Student: How does the starting nanobody sit on its target, nicotinate (nicotinamide) nucleotide adenylyltransferase from Succinimonas?

Target: MIKLGILGGTFDPFHLGHLLILRESMKALSLDRAVVEPNFIPYYREQPVLSGDERLEICRLSVAGMPGVSVSDREVRRGVYTPTYSLLREIRAAEPDTAPVFIIGMDSFLYLHKWQNGPGIPEAGNLAVLKRPGYILKPETLPPELRAIYEKYRAPDNRVTAHSGQIFFLDTPETDISATRIRNLLRRGDLAEAGKYLAPAALPRIDEILKQRLTRSDSGE

Starting nanobody: QVQLQESGGGLVQAGGSLRLSCAASGSTSRIFFMGWYRQAPGKEREQVAGIYKNGITKYADSVKGRFTISRDNDTVYLQMNSLKPEDTAVYYCAAYAPVSDEFYEEVTYWGQGTQVTVSS

Backbone model:
């Protein structure tokens, strides 16, 4: 049984906090591989600073030094949002010997029952829930639907032993790196400060992207 | 936190009309979709109509030409004309929003539901 971590997110941009999460999750669960899954962001929602192709490229550059980590272009190439339930079913169908572990923050877990087919997700795959600043798990305060999911699927340890049905609550380091702050720095062209939170391998490409935007903006005057 | 309040349901004769409304309150700035779902006894909840932040609308085939969705700020309306007995259901307002800036997940908020009963 191959244990596959899946880190989904906007990644606008991918940052060093995401690298830490990947490294710590793979260690804590003894994962064999991990995939970074950048989400499609429909045009009727907030627009990202980086395009879909730019987000893919920055993700690939950022994880290039991590053995067993790849980047999927599935959602960006399709141009549609893929709910987590559907993604897990696709992976299980394509790779029957793989046990997927979808990696989320506590902030996301506390709303799992409200995701599209959220209550069905633990039957489609496994979940790993990371600590997030300001988000505390108190089972007695959970909405009834979420409490039932928690009680049914909570794993007693960090051993991935099934293709689905396990929710792991990991004791990983919390990060205080904010994609919103990084985006604000990038919009101002402050790569010197933003770069402190970004993978060094990605910095030349991010610099090029910012310069291309300045050239385009000048032409519009 | 988003709260949705429906109104306008009730009993109506076949061929009649009803207008449902749903007011969103709370942290509404991140809502990118509002719409209506319905659920008849023993059936799965199905989407009826919706409107996105950019004004694009969508309708179930079974209601096209009879139902019209519209939006005024944080309130959406469903004008239901030419009602049929098979439109009888509990109608739920729904709103979609992202949960996190870092880990993109889509959350659906639901109203309490309002009964629509179409008699023959």
């Amino acid at each position: 049984m191959i244990k596959l971590g899946i880190l989904g997110g906007t990644f606008d941009p991918f940052h060093l906090g995401h690298l830490l999460i990947l490294r710590e999750s793979m260690k804590a669960l003894s994962l064999d591989r991990a995939v970074v899954e950048p989400n499609f962001i429909p045009y009727y929602r907030e627009q990202p600073v980086l395009s879909g192709d730019e987000r893919l490229e920055i993700c690939r550059l950022s994880v290039a030094g991590m053995p067993g980590v790849s980047v999927s272009d599935r959602e960006v190439r399709r141009g549609v949002y893929t709910p987590t339930y559907s993604l897990l079913r696709e992976i299980r169908a394509a790779e029957p010997d793989t046990a997927p572990v979808f990696i989320i923050g506590m902030d996301s877990f506390l709303y799992l029952h409200k995701w599209q087919n959220g209550p069905g997700i633990p039957e489609a795959g496994n979940l790993a829930v990371l600590k997030r600043p300001g988000y505390i798990l108190k089972p007695e305060t959970l909405p009834p639907e979420l409490r039932a999911i928690y009680e049914k699927y909570r794993a007693p340890d960090n051993r991935v032993t099934a293709h689905s049905g396990q929710i792991f609550f990991l004791d990983t380091p919390e990060t205080d790196i904010s994609a919103t702050r990084i985006r604000n720095l990038l919009r101002r062209g402050d790569l010197a400060e933003a770069g402190k939170y970004l993978a060094p391998a990605a910095l030349p490409r991010i610099d090029e992207i910012l310069k291309q935007r300045l050239t385009r903006s000048d032409s519009g005057e | 936190q988003v709260q949705l309040q429906e109104s306008g349901g009730g009993l109506v004769q076949a061929g009649g009309s009803l207008r449902l409304s749903c007011a969103a309150s709370g942290s509404t700035s991140r809502i990118f979709f509002m719409g209506w779902y319905r659920q008849a006894p023993g059936k799965e909840r199905e989407q009826v109509a919706g409107i996105y932040k950019n004004g694009i609308t969508k309708y179930a085939d079974s209601v096209k030409g009879r139902f019209t969705i519209s939006r005024d700020n944080d309130t959406v309306y469903l004008q239901m004309n030419s009602l049929k007995p098979e439109d009888t259901a509990v109608y739920y307002c729904a709103a979609y929003a992202p949960v996190s800036d870092e880990f993109y997940e889509e959350v659906t908020y639901w109203g309490q539901g309002t009964q629509v009963t179409v008699s023959s």

Tutor: All structures and binding effects here are computed; none are measured. With each chain numbered sequentially, the binder's CDR3 dominates: Glu102 hydrogen-bonds to target His15 and His18, and Phe103 rests against target Leu7, Ile21 and Arg132. CDR1 and CDR2 cover target Tyr44.

Student: What does the binder mutation p.Glu102Asp do? The glutamate also contacts target Ala179.

Tutor: It brings a large predicted gain and becomes the running best. Asp102 keeps the His18 hydrogen bond and adds a backbone bond with target Thr10. The shorter acid may seat the loop better.

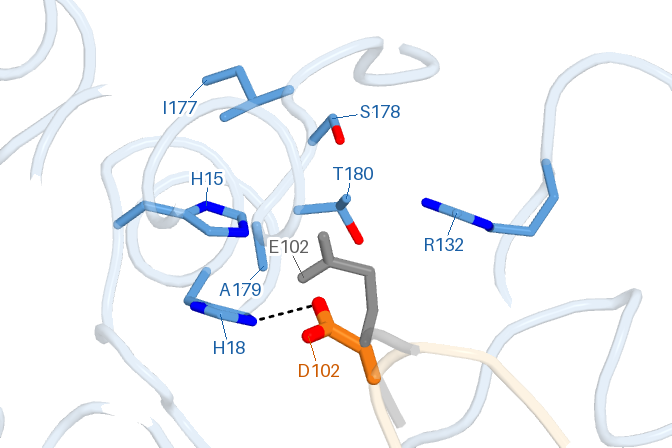
p.Glu102Asp near target His15, His18 and Ala179, with the old side chain gray, the new orange and target residues blue. These views use one predicted model apiece and draw its polar contacts as dashes; the text goes by what most predictions agree on, which may be fewer bonds.

Student: In that design, Glu106 forms a salt bridge with target Arg45. What about p.Glu106Leu?

Tutor: Predicted affinity falls sharply. The binder shifts, and leucine meets target Ile41 and Tyr81. Nonpolar contact apparently cannot replace the charge pair.

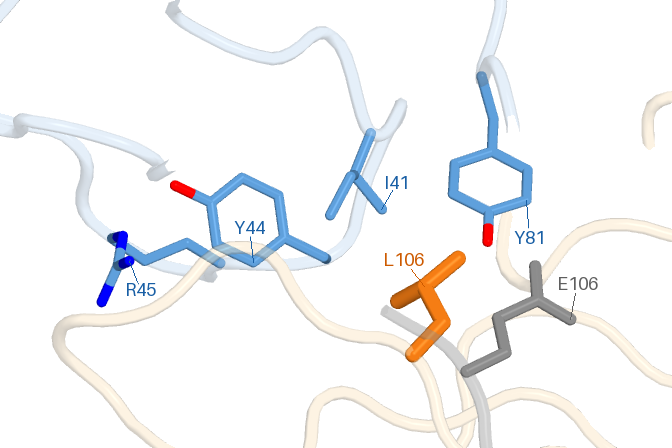
p.Glu106Leu beside target Ile41, Arg45 and Tyr81.

Student: Val99 touches target Ser108 and Trp115, while Asp101 hydrogen-bonds to target Thr180. And p.Val99Ser with p.Asp101Gln?

Tutor: The pair is predicted to be deleterious. Serine retains only Trp115, and glutamine merely grazes Thr180. Either weakened contact could be responsible.

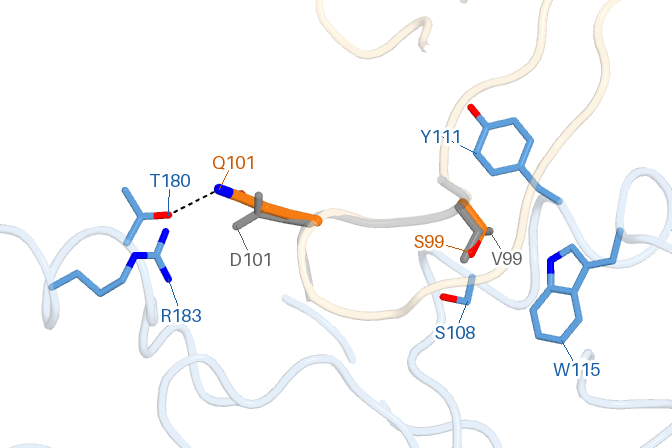
p.Val99Ser and p.Asp101Gln near target Ser108, Trp115 and Thr180.

Student: Thr108 only brushes target Lys114. How does p.Thr108Trp fare?

Tutor: Predicted affinity decreases. Tryptophan bonds with target Tyr81 and the Lys114 backbone, but the binder moves and its Arg30 loses a salt bridge to target Glu46. Accommodating the ring may cost more than it returns.

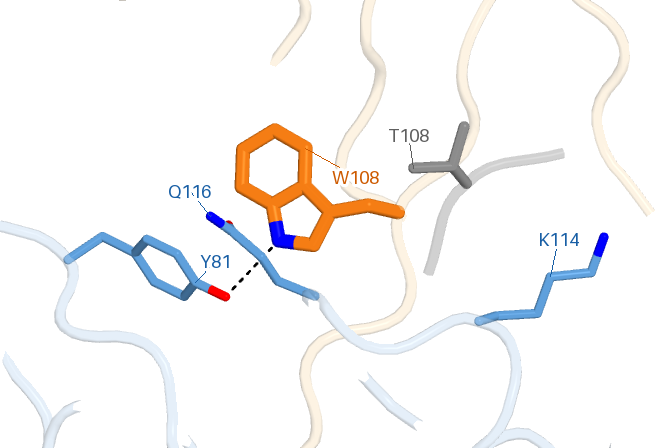
p.Thr108Trp with target Tyr81 and Lys114.

Student: What about p.Val107Glu, where valine lies against target Lys114?

Tutor: There is a large predicted loss, with no reliable binding arrangement. An acid beside lysine sounds attractive, but valine may supply nonpolar contact that glutamate cannot.

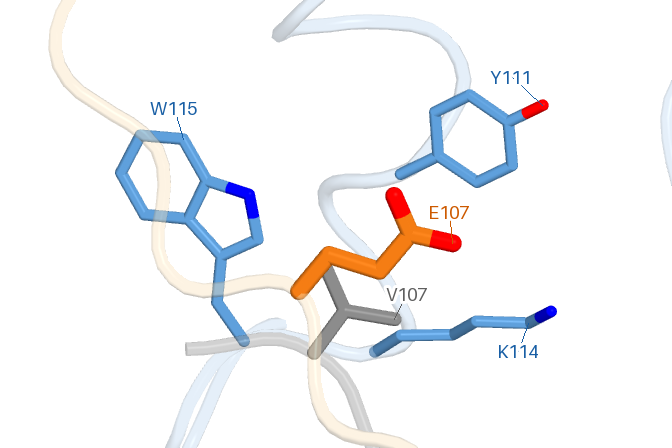
p.Val107Glu near target Tyr111, Lys114 and Trp115.

Student: And p.Val99Phe, at the position touching target Ser108 and Trp115?

Tutor: It is expected to reduce affinity greatly. The binder's placement becomes uncertain; perhaps the ring is too bulky here.

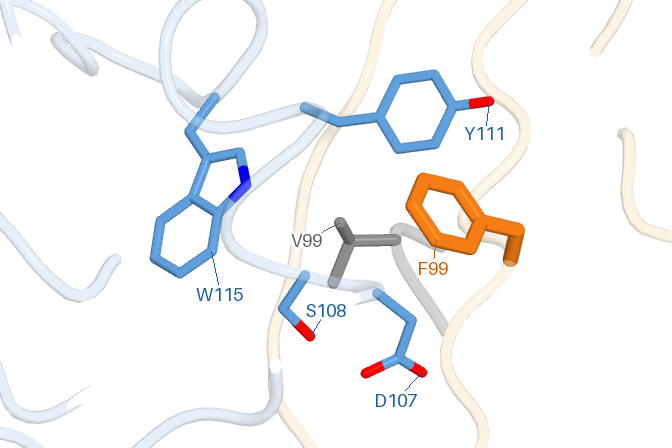
p.Val99Phe overlaid on the earlier pose, near target Ser108 and Trp115.

Student: Tyr52 rests on target Tyr44, and Asp102 bonds to target Thr10 and His18. What of p.Tyr52Leu with p.Asp102Pro?

Tutor: Predicted affinity falls steeply, and no dependable complex emerges. Proline lacks both the acid and a backbone NH, though losing the aromatic ring could also matter.

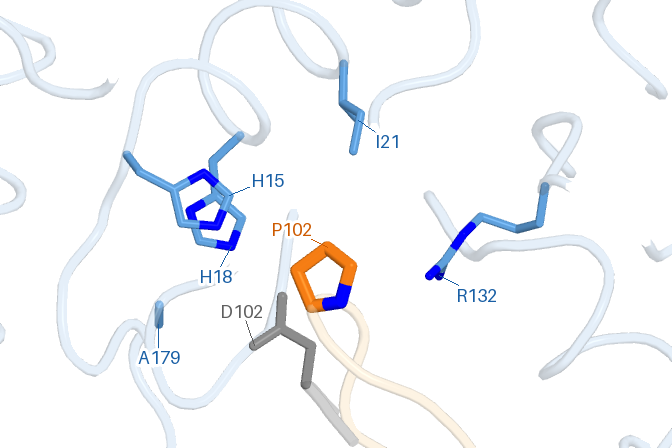
p.Asp102Pro near target His15 and His18.

Student: Glu105 hydrogen-bonds to target Tyr81 and Thr84, and Glu106 pairs with target Arg45. How about p.Glu105Leu with p.Glu106Gln?

Tutor: Together they are predicted to be strongly deleterious, leaving the pose unresolved. Removing both charges probably disrupts that polar network.

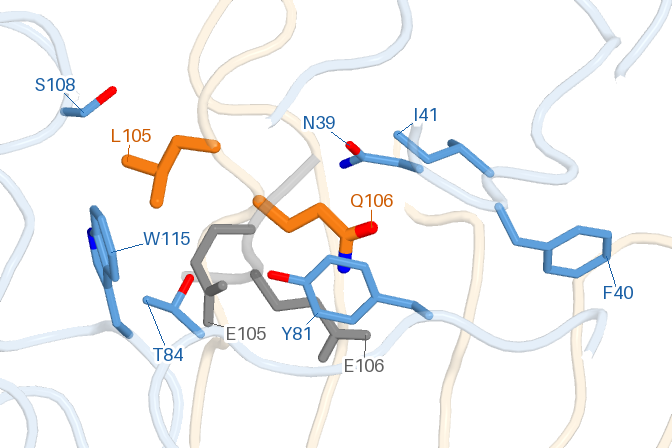
p.Glu105Leu and p.Glu106Gln near target Tyr81, Thr84 and Trp115.

Student: Consider p.Asp102Ile with p.Tyr109Gln. The aspartate bonds to target Thr10 and His18; the tyrosine skims target Tyr111 and Lys114.

Tutor: The predicted loss is large. In a shifted pose, isoleucine contacts target His15, His18 and Ile21, while glutamine finds no lasting partner. The histidines may prefer an acid, but neither mutation is isolated.

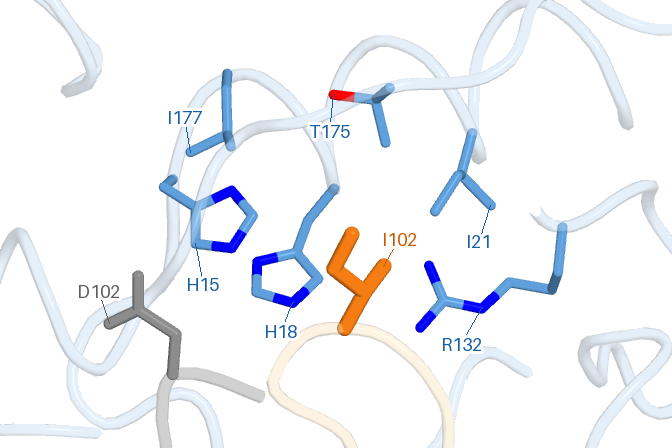
p.Asp102Ile near target His15, His18 and Ile21, with the old binder overlaid on the new pose.

Student: What if p.Asp101Tyr and p.Glu106Tyr replace the acids that bond to target Thr180 and Arg45?

Tutor: Predicted affinity decreases greatly, without a trustworthy pose. Added bulk, lost charge or both may be responsible.

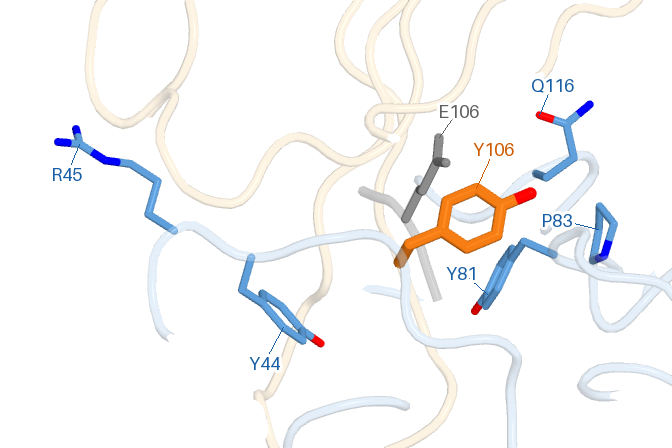
p.Glu106Tyr near target Arg45 and Tyr81.

Student: Phe32 lies against target Tyr44 and Arg45, and Asp102 bonds to target Thr10 and His18. And p.Phe32Arg with p.Asp102Lys?

Tutor: They are expected to reduce affinity severely, and the binder finds no convincing placement. Positive charges plausibly suit neither the Arg45 region nor the histidine site.

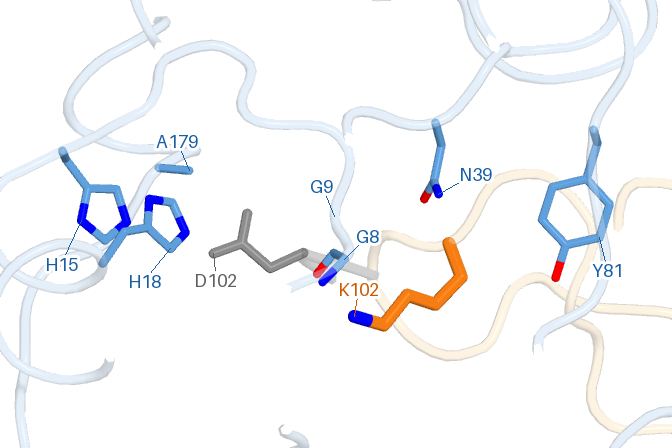
p.Asp102Lys overlaid on the earlier pose, near target His15 and His18.

Student: Phe103 now contacts target Gly8, Phe102 and Trp115, while Glu106 pairs with target Arg45. What about p.Phe103Ile with p.Glu106Gly?

Tutor: Predicted affinity falls. The binder repositions, and both replacements touch the target only lightly, suggesting that the smaller residues leave gaps.

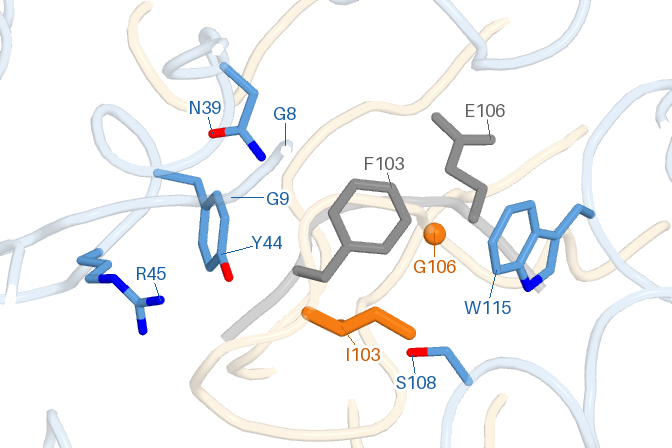
p.Phe103Ile and p.Glu106Gly near target Gly8, Arg45 and Trp115.

Student: How about p.Tyr52Arg with p.Phe103Met, changing the ring on target Tyr44 and the one against target Gly8, Phe102 and Trp115?

Tutor: Predicted affinity rises, making this the running best. The pose shifts: arginine hydrogen-bonds to the target's Tyr43 backbone, and methionine nestles against target Ile21, Ile104, Gly105 and Arg132. Arginine's reach and methionine's flexibility may both help; their contributions cannot be separated.

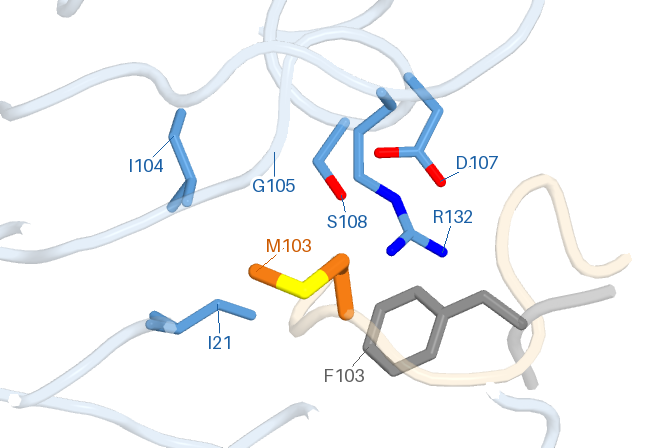
p.Phe103Met near target Ile21, Ile104 and Arg132, with the old binder overlaid on the new pose.

Student: Here Tyr104 sits among target Gly8, Gly9, Asn39 and Trp115, hydrogen-bonding to target Tyr81 and Thr84. Thr108 shares a backbone bond with target Lys114. What do p.Tyr104Ser and p.Thr108Trp do?

Tutor: They are predicted to be beneficial and join the running best. Serine hydrogen-bonds to Asn39 and the backbones of both glycines. Tryptophan keeps the Lys114 bond and lies on target Tyr44. A small residue may fit the glycine-lined strand more closely. Tryptophan alone gave a predicted loss earlier, so either context changes its effect or serine outweighs it.

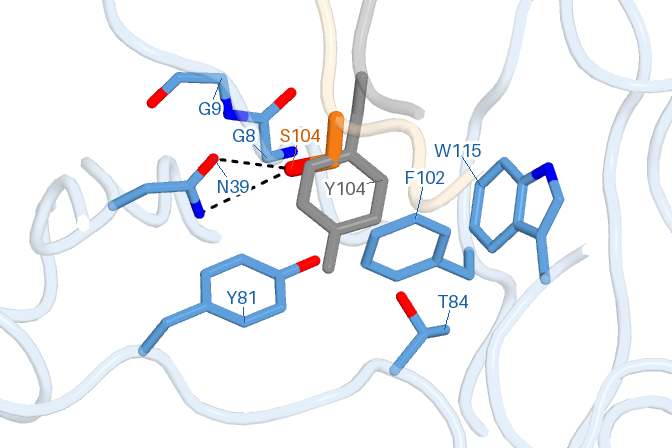
p.Tyr104Ser near target Gly8, Gly9 and Asn39.

Student: Neither Ala97 nor Pro98 steadily touches the target. And p.Ala97Ser with p.Pro98Thr?

Tutor: Predicted affinity decreases sharply. Neither replacement makes steady contact, yet binder Met103 loses target Ile21 and binder Ser104 loses its backbone-to-backbone bond with target Gly8. The original pair probably supports the loop's shape.

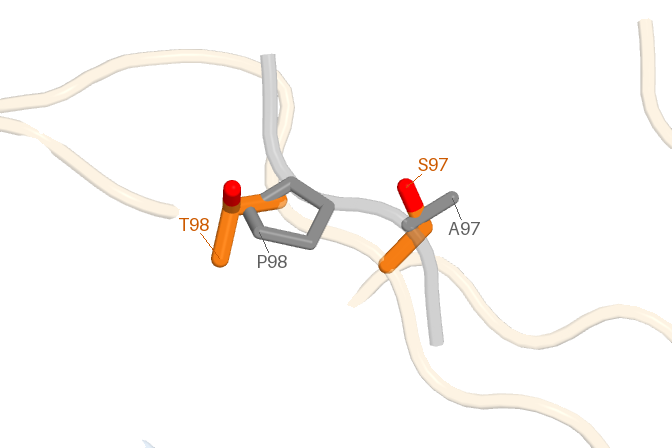
p.Ala97Ser and p.Pro98Thr, with no target residue close enough to draw.

Student: Arg52 now bonds to the backbones of target Tyr43 and Arg45, and Val99 touches target Tyr111. What about p.Arg52Tyr with p.Val99Leu?

Tutor: A large predicted loss follows, with no credible pose. Tyrosine may be unable to reproduce arginine's bonds, though leucine could share the blame.

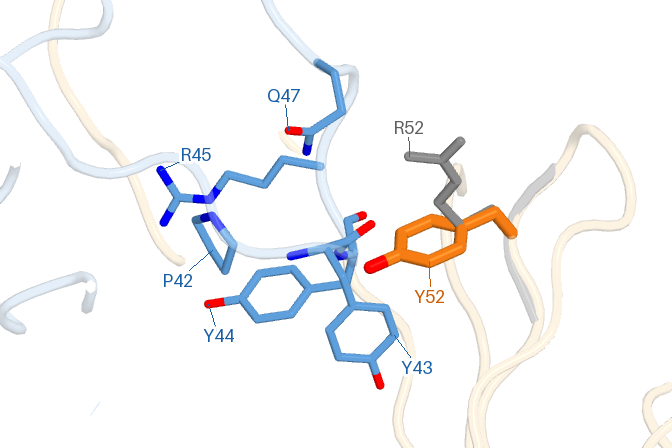
p.Arg52Tyr overlaid on the earlier pose, near target Tyr43, Tyr44 and Arg45.

Student: And p.Val99Leu with p.Asp102Glu? Valine touches target Tyr111; aspartate contacts target His15 and His18.

Tutor: Predicted affinity falls steeply. Leucine keeps Tyr111, while glutamate keeps His15 but trades His18 for target Ser178 and Ala179. That echoes the earlier preference for aspartate, although leucine's part is unknown.

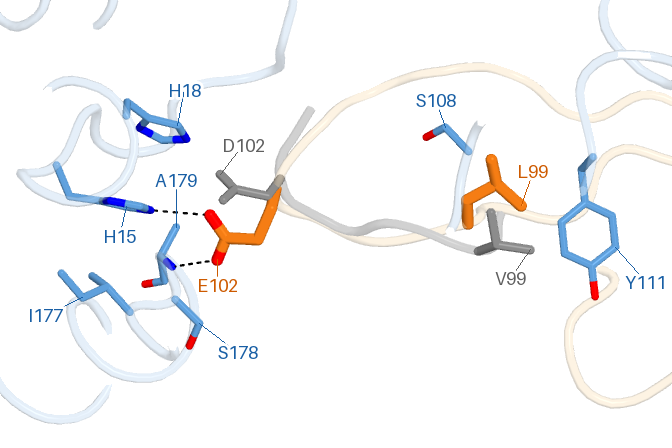
p.Val99Leu and p.Asp102Glu near target Tyr111, His15, His18 and Ala179.

Student: Which design is best overall?

Tutor: The one carrying p.Tyr52Arg, p.Glu102Asp, p.Phe103Met, p.Tyr104Ser and p.Thr108Trp. It shows a large predicted gain over the start, with moderate confidence in the modelled interface.

Its sequence: QVQLQESGGGLVQAGGSLRLSCAASGSTSRIFFMGWYRQAPGKEREQVAGIRKNGITKYADSVKGRFTISRDNDTVYLQMNSLKPEDTAVYYCAAYAPVSDDMSEEVWYWGQGTQVTVSS

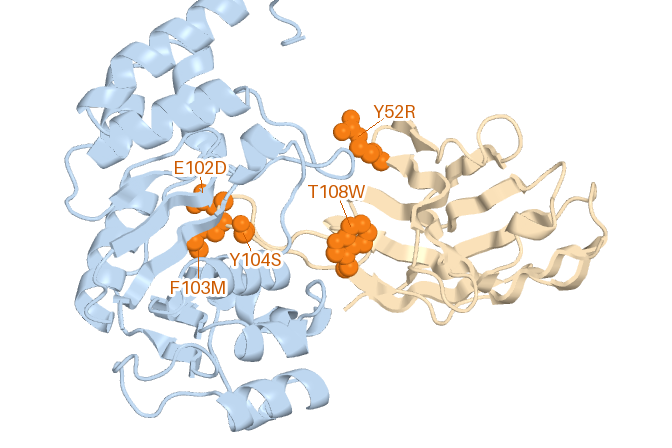
The final complex, target pale blue and binder pale orange, with side chains that differ from the start as orange spheres.

Student: So what does this target want from a binder?

Tutor: The predictions favor a CDR3 with a short acid at 102 by target His15 and His18, the best-supported preference. Flexible, nonpolar Met103 suits target Leu7, Ile21 and Ile104, and small, polar Ser104 suits target Gly8, Gly9 and Asn39, though both arrived in pairs. Binder Glu106 ends up hydrogen-bonding to target Tyr81 and Thr84, with binder Glu105 against target Trp115.

The target's Tyr43 to Arg45 loop takes aromatic contact from binder Phe32, Phe33, Tyr96 and Trp108, plus hydrogen bonds from binder Arg52. Compact valines at 99 and 107 cover target Tyr111. The predictions argue against enlarging 99, putting an acid at 107, removing the acid at 102 or 106, and disturbing the Ala97–Pro98 pair that appears to shape the loop.